# Reading a minibinder interface, one edit at a time

The target was a cyclic nucleotide-binding domain-containing protein from Pseudochelatococcus lubricantis, possibly just one domain of it, and the starting design was a 63-residue minibinder. All structures and binding effects here came from computation rather than measurement.

Target sequence: MALNDEITVLSSLPALRGFEQGALRRIALSVQTRILRAGDTLYRRGEAAEGAYVVMSGEIALVDAAGNTVALARPGDMLGELALLIEIEWRETATARRSASVMRVSRALMRRILGEFPASAAAFQVEIAGRVSALSGELERVRQSLLALDGAAPGGDETMGAAP

Starting design: MSKKKREKLAEKAEHISEKLRKEEEEQKKKGNPNPEKNFRELVRFAYKEYSEFMDELEKAEKE

Structure prediction before any mutation:
């Protein structure tokens, strides 16, 4: 609601770190706010993401295909960071755990902002490159989990139950 | 999921990591006149490889 509150939240987001104040103001003036009641679905797994969401209040649960809550998004968290740059599909369903509000930042808006604010575009590239590197780290963690050395398992086979 | 299947998926994860490293190196070498588009395509390539692997892993875990 209040523009200064929106700018403050936007300036704290890792994805927007180093953005020029003019860019943050332009984003804040153009975002769409959505109010959710407890149980409302923000987006569903498999749907195309047209942008990112920033949690302003409340709490959003991310639920996987099996129905397990795998993460909680709280005020100041951004969902769909990569959707600001590329076309992706949501990998979880997002459901409000209690009354919540979110700002929607569309990919189209972001593309326009990055074209108008070169220093912000450079900062954005740095942050997204970091996110891409994080995907490689996730792959390495998965690789090690798949190769869990149950032949060298501590204390015996029974302790392997936590491995994937 | 069998030990053989886990080893195959682990090899695939390593291969994807190497593909991403190579693609990053090739982008640096070419000196592209449209760096914004090239960066977007690099990110799209990385996410596609990651997403397809994660889908394969999820399917294999139902085994």
């Amino acid at each position: 609601m209040a523009l200064n509150d929106e700018i403050t939240v936007l300036s704290s987001l890792p994805a927007l770190r180093g953005f020029e104040q003019g860019a943050l103001r332009r984003i804040a003036l153009s975002v769409q706010t959505r109010i959710l009641r407890a149980g409302d679905t923000l987006y569903r797994r498999g749907e195309a993401a047209e942008g990112a969401y920033v949690v302003m209040s409340g709490e959003i649960a991310l639920v996987d295909a099996a129905g397990n809550t795998v993460a909680l998004a709280r005020p100041g968290d951004m969902l769909g960071e990569l959707a600001l740059l590329i076309e992706i599909e949501w990998r979880e369903t997002a459901t409000a755990r209690r009354s919540a509000s979110v700002m929607r930042v569309s990919r189209a808006l972001m593309r326009r902002i990055l074209g108008e604010f070169p220093a912000s575009a450079a900062a954005f590239q740095v942050e997204i490159a970091g996110r891409v590197s994080a995907l490689s780290g996730e792959l390495e963690r998965v690789r090690q989990s798949l190769l869990a050395l149950d032949g060298a398992a501590p204390g015996g086979d029974e302790t392997m139950g936590a491995a994937p | 999921m069998s030990k053989k299947k886990r080893e195959k998926l682990a090899e695939k994860a390593e291969h994807i990591s190497e593909k991403l490293r190579k693609e990053e190196e090739e982008q640096k070498k070419k000196g592209n006149p449209n760096p914004e588009k090239n960066f977007r395509e690099l990110v799209r390539f990385a996410y596609k490889e990651y997403s397809e692997f994660m889908d394969e892993l999820e399917k294999a875990e139902k085994e």

The binder lay against the target with two helices. On helix 1, R6, A10 and I16 met a hydrophobic stretch comprising target L139, L146 and L147. On helix 2, F39, V43 and Y47 covered a patch around target L85, I86 and I128, while Y50, F53 and L57 followed the target helix from L135 to L146. Binder R6, R44, D55 and E58 formed salt bridges with target D150, E87, R91 and R45, respectively.

Each step edited the running best, initially the starting design, and was compared with it. An edit was carried forward only if it improved predicted binding.

## Step 1: E61K

The binding prediction for E61K was no change. Near the end of helix 2, the glutamate had only grazed target P164, and lysine found no lasting partner. The charge reversal probably lay too far out to matter.

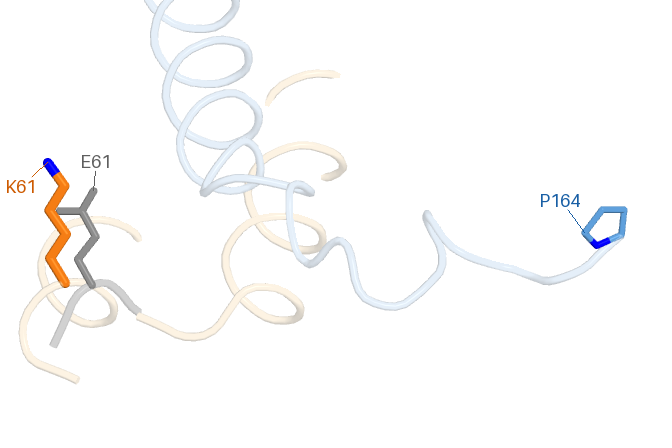
E61K beside target P164, with the old side chain in gray, the new one in orange and target residues in blue. Here and below, any dashes link polar atoms that lie close in one sampled model; the description keeps to bonds found in a majority of the models.

## Step 2: E18K

The E18K variant was predicted to bind about as well as the running best. Neither side chain at this helix 1 position held a contact with the target, so the new positive charge had no evident partner.

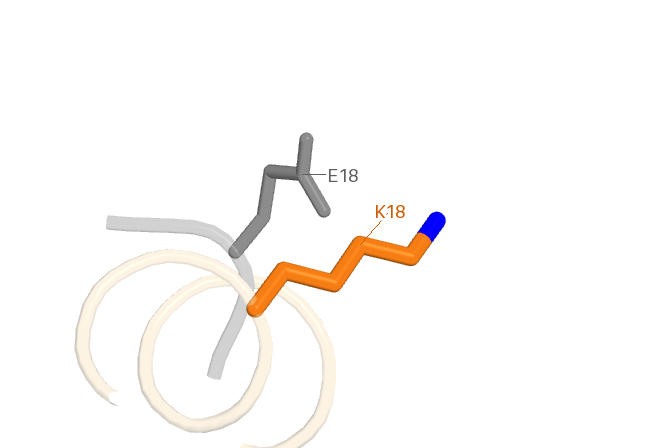
E18K, with no target residue near enough to draw.

## Step 3: Y47H

With Y47H, computed binding was likely equal to that of the running best. The smaller, more polar ring on helix 2 kept target I86 and I88 but lost L82. Elsewhere, binder A46 gained packing against target V132, and binder S51 lost its hydrogen bond to target R91. These changes may have balanced out.

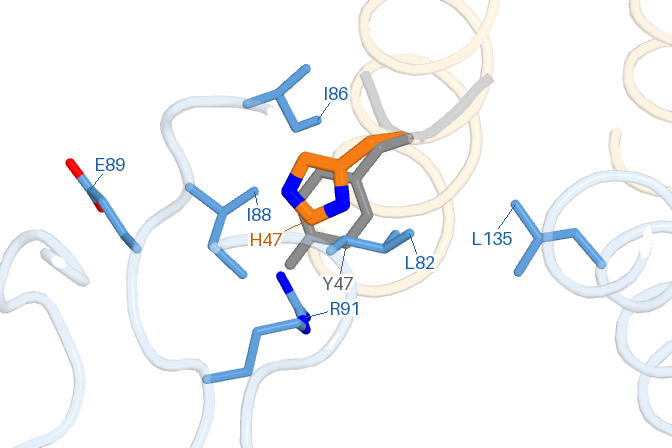
Y47H among target L82, I86, I88 and R91.

## Step 4: I16A

Following I16A, predicted binding was essentially unaltered. Isoleucine on helix 1 had rested against target L139, which alanine scarcely reached, while binder A13 picked up target R143. Binder Y50 and F53 also covered L139, which perhaps made this hydrophobic contact dispensable.

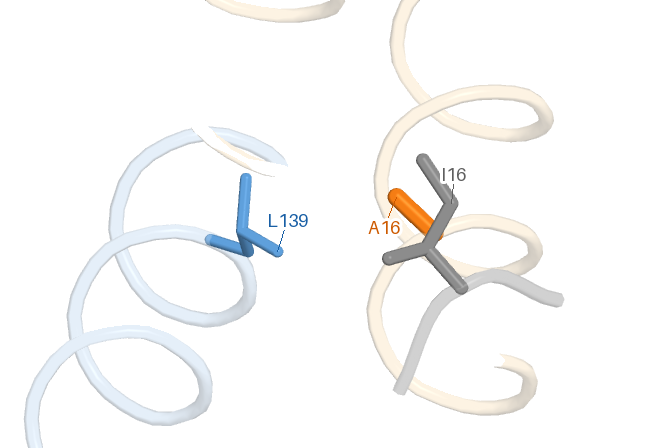
I16A next to target L139.

## Step 5: K59R

K59R was predicted to do little to binding. The edit conserved a positive charge late in helix 2, where neither side chain engaged the target consistently.

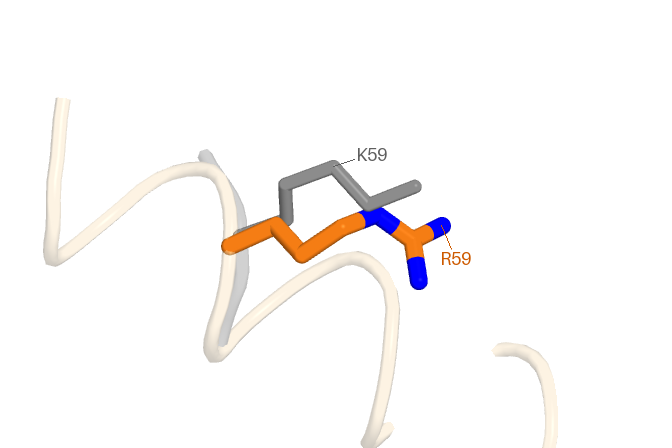
K59R, with no target residue within drawing range.

## Step 6: E7M

For E7M, the computed verdict was no change. Glutamate at this helix 1 position had no steady partner, whereas methionine lay against target L147 and D150. A flexible hydrophobic side chain can suit a leucine neighbor, but the added contact brought no evident benefit.

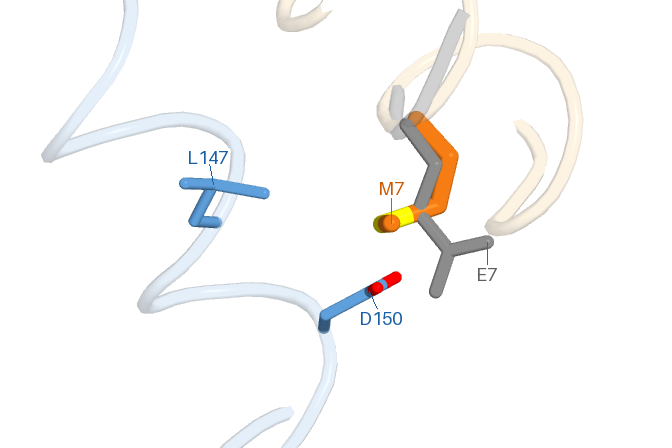
E7M alongside target L147 and D150.

## Step 7: R40K

The R40K variant was judged equivalent to the running best in modelled binding. Both side chains on helix 2 packed against target L85, presumably through their aliphatic stems. Lysine no longer sat close to the like charge of target R111, suggesting that any repulsion there had cost little.

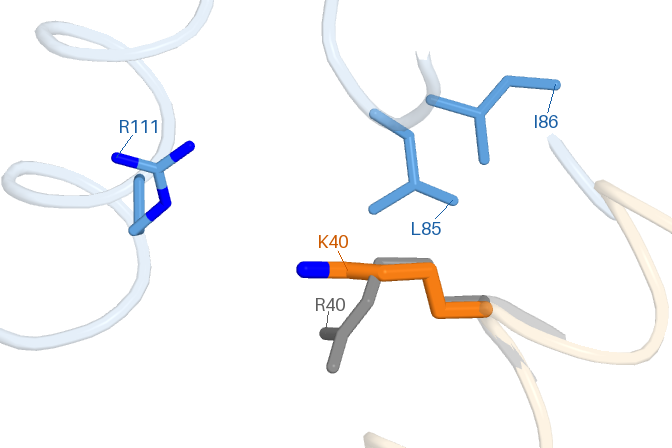
R40K near target L85, I86 and R111.

## Step 8: E24R

Binding with E24R was expected to match that of the running best. Glutamate on helix 1 had made no stable contact, while arginine hydrogen-bonded to target S133. Binder E58 also gained a salt bridge with target R91. Together, these polar additions were not enough to separate the designs.

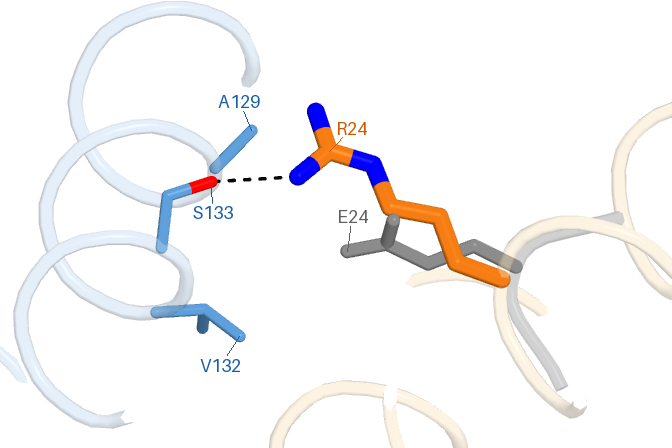
E24R facing target A129, V132 and S133.

## Step 9: E58A

After E58A, modelled binding stayed about level. Alanine on helix 2 gave up the salt bridge with target R45, and binder S51 lost its hydrogen bond to target R91. Such polar contacts compete with water, which may explain why they could be spared.

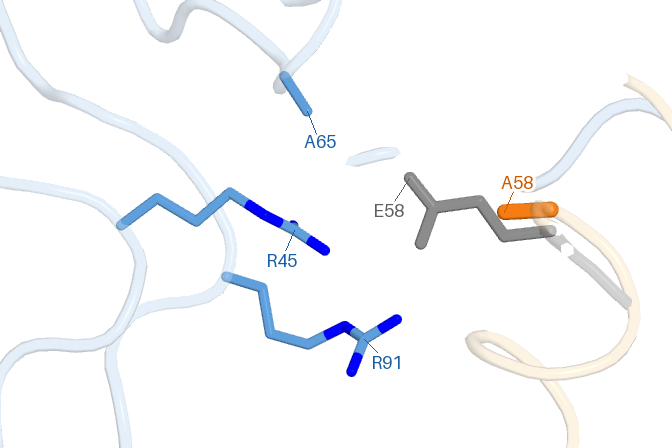
E58A near target R45 and R91.

## Step 10: L57G

L57G was predicted to reduce binding. Leucine on helix 2 had packed against target V142 and L146, and glycine kept neither contact. A new salt bridge between binder E58 and target R91 did not compensate. Uncovering hydrophobic surface was a likely cause, though glycine also tends to destabilize helices. The starting design remained the running best.

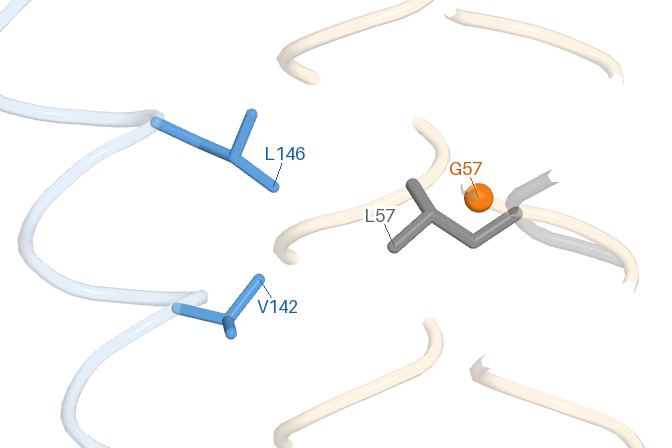
L57G opposite target V142 and L146.

## Step 11: E24Q

The binding prediction for E24Q was a gain. Where glutamate on helix 1 had lacked a steady partner, glutamine hydrogen-bonded to target S133 and the backbone of A129, and packed against V132. Its neutral amide can both donate and accept hydrogen bonds, and is less costly to bury than a charge.

Arginine had also reached S133 without a predicted gain, so the fuller fit probably mattered. Two other contacts appeared, binder A46 with target V132 and binder E58 with target R91, but each had arisen earlier without improvement. E24Q was carried forward into the running best.

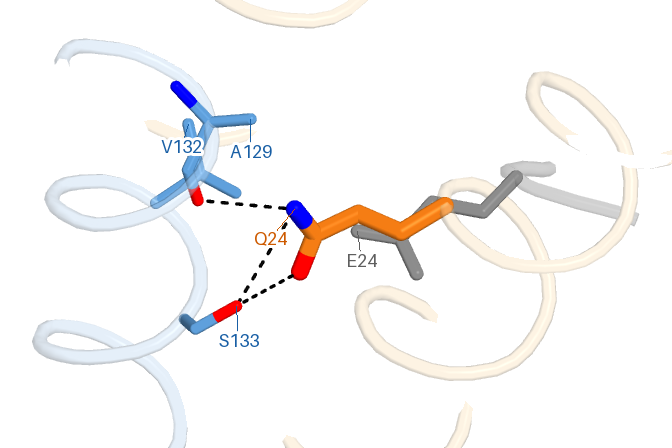
E24Q with target A129, V132 and S133.

## Step 12: Y50W

The Y50W variant was predicted to bind much like the new running best. Tryptophan on helix 2 preserved tyrosine's packing against target L135, E138 and L139 and its hydrogen bond to E138, and added contact with R91. Binder A13 also reached target L139. Either aromatic side chain, each with a hydrogen-bond donor, seemed to suit this site.

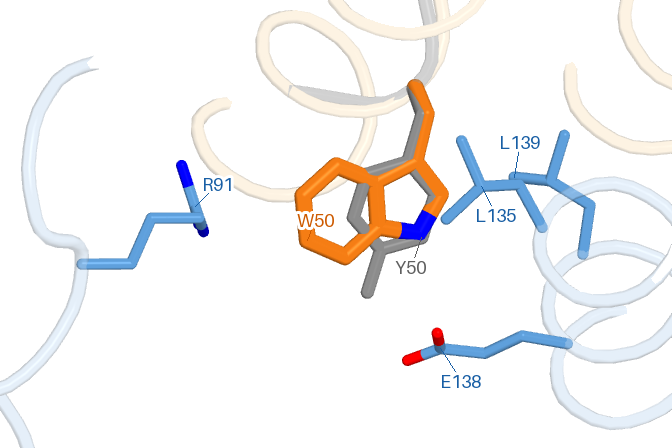
Y50W among target R91, L135, E138 and L139.

## Step 13: R6Y

With R6Y, computed binding was far worse than that of the running best. Arginine, early in helix 1, had packed against target L146 and L149 and formed a salt bridge with D150. Tyrosine kept both leucine contacts but lost the bridge. The site apparently preferred a long, flexible, positive side chain to a rigid neutral ring.

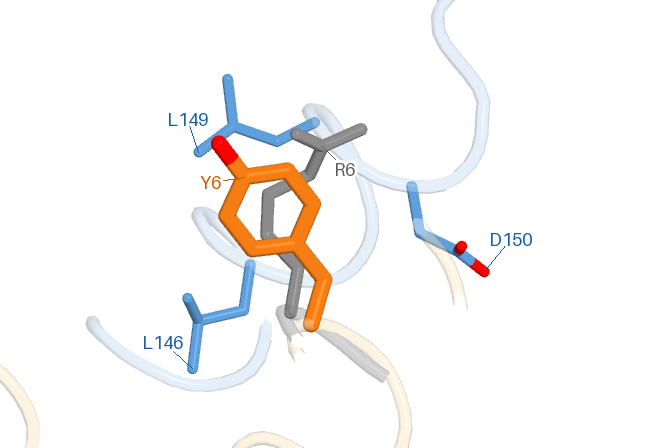
R6Y beside target L146, L149 and D150.

## Step 14: K3Y

Following K3Y, predicted binding was about the same. Lysine at the start of helix 1 had leaned on target D150, whereas tyrosine held no regular contact. Binder E7 also ceased to sit near the like charge of D150, possibly offsetting the loss.

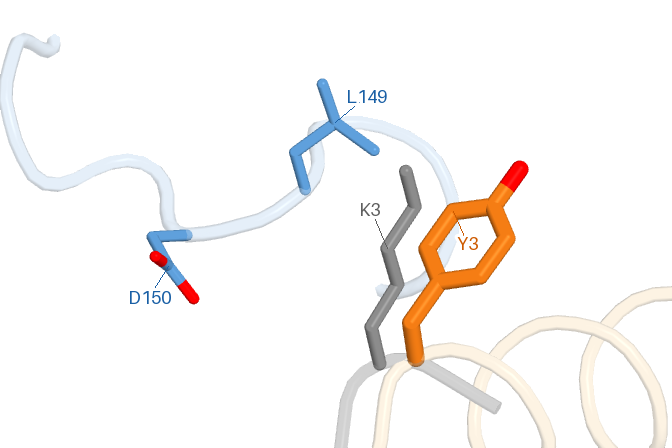
K3Y near target L149 and D150.

## Step 15: K3W

K3W was expected to leave binding much as it was. Tryptophan traded lysine's contact with target D150 for packing against L147, and binder E7 again lost its proximity to D150. With three different side chains faring alike, position 3 looked permissive.

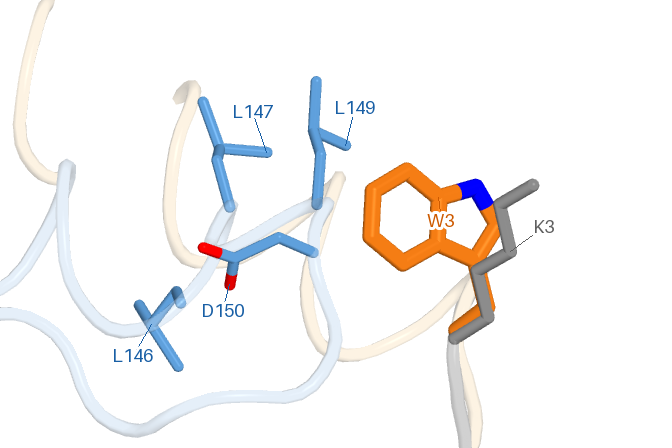
K3W near target L146, L147, L149 and D150.

## Step 16: R6P

For R6P, the computed verdict was a large loss. Proline retained contact with target L146 but lost both L149 and the salt bridge with D150. Lacking a backbone NH, it may also have disturbed helix 1. Since tyrosine had also fared badly, losing arginine's combination of reach and charge was a plausible shared cause.

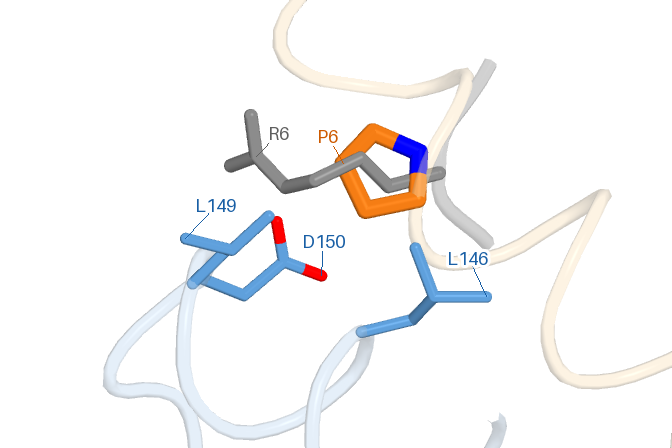
R6P beside target L146, L149 and D150.

## Step 17: F39Y

The F39Y variant was judged comparable to the running best in modelled binding. The ring on helix 2 kept target L85 and Q125 but exchanged I128 and A129 for F124, perhaps shifting to accommodate its hydroxyl. Binder V43 lost target V132, and binder E7 no longer lay near target D150. The patch seemed to tolerate this rearrangement.

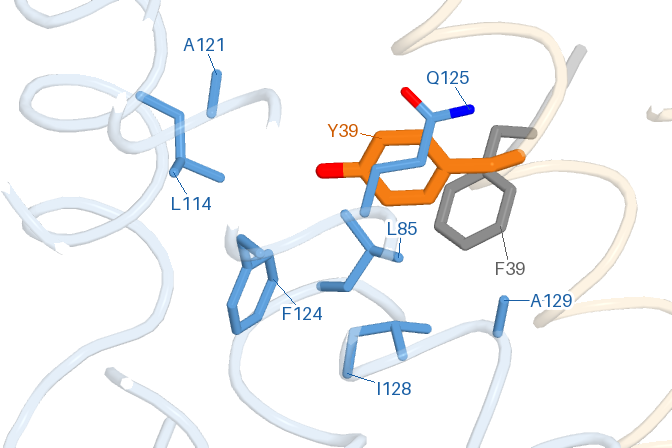
F39Y among target L85, F124, Q125, I128 and A129.

## Step 18: R40W

Binding with R40W was expected to equal that of the running best. Tryptophan on helix 2 packed against target L85, as arginine had, while binder R44 lost its salt bridge with target E87. Arginine, lysine and tryptophan all supplied the L85 contact, so charge seemed unimportant at position 40.

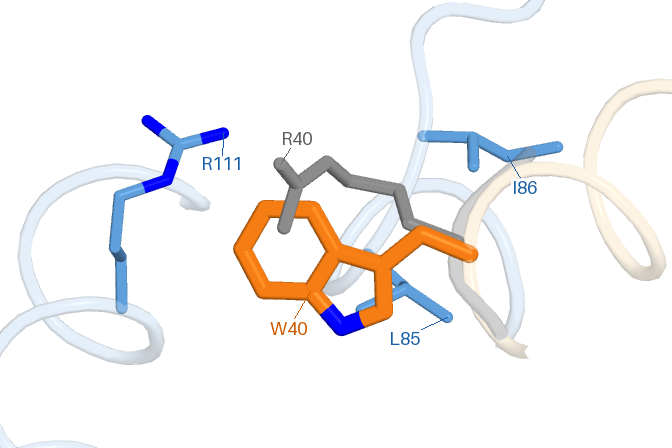
R40W near target L85, I86 and R111.

## Step 19: L20I

Following L20I, predicted binding was enhanced, and the edit was carried forward. Leucine on helix 1 had only brushed target S136 and L139, and isoleucine added an equally light touch on V132. Binder E7 no longer sat near target D150, but binder A46 lost target V132, and binder R6 lost its salt bridge with D150.

The branching of isoleucine close to the backbone may have adjusted how the helix sat, though the contacts did not clearly explain the gain. The result also qualified the lesson at position 6: the salt bridge alone was unlikely to account for arginine's value.

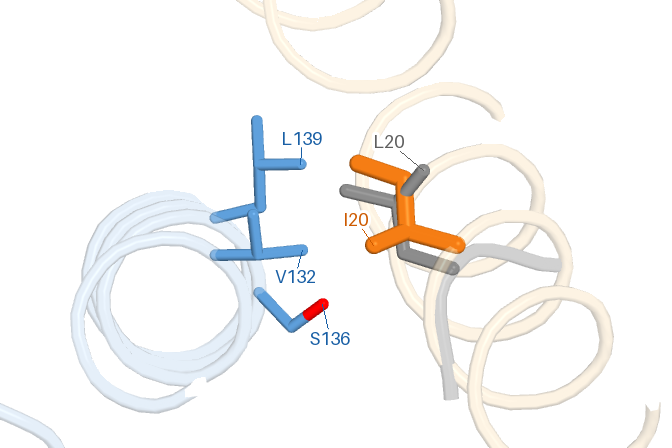
L20I facing target V132, S136 and L139.

## The resulting design

The overall best carried L20I/E24Q. It was predicted to bind far better than the starting design, and its interface was modelled with confidence.

Final design: MSKKKREKLAEKAEHISEKIRKEQEEQKKKGNPNPEKNFRELVRFAYKEYSEFMDELEKAEKE

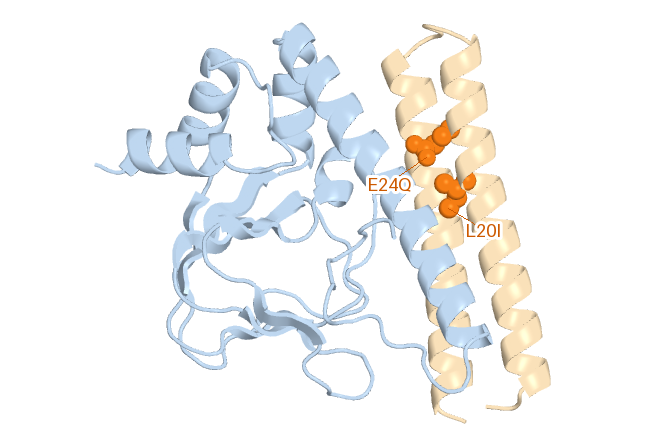
The final complex, with the target in pale blue, the binder in pale orange and the side chains that differ from the start as orange spheres.

## What this target wants from a binder

On helix 1, the predictions favored arginine at position 6, which in the final model packed against target L146 and L149 and hydrogen-bonded to the L146 backbone. They preferred isoleucine to leucine at 20, and neutral glutamine to glutamate or arginine at 24, facing target A129, V132 and S133.

On helix 2, they favored keeping hydrophobic leucine at 57 against target L146. Rings at 39, 47 and 50, with V43 and F53, covered much of the remaining hydrophobic surface, although V43 and F53 were never varied and the ring swaps tried brought no advantage.

Binder positions 3, 7, 16, 18, 40, 58, 59 and 61 tolerated the edits tried, and an extra contact alone did not reliably improve predicted binding. The substitutions to avoid, according to the predictions, were glycine at 57 and, above all, tyrosine or proline at 6.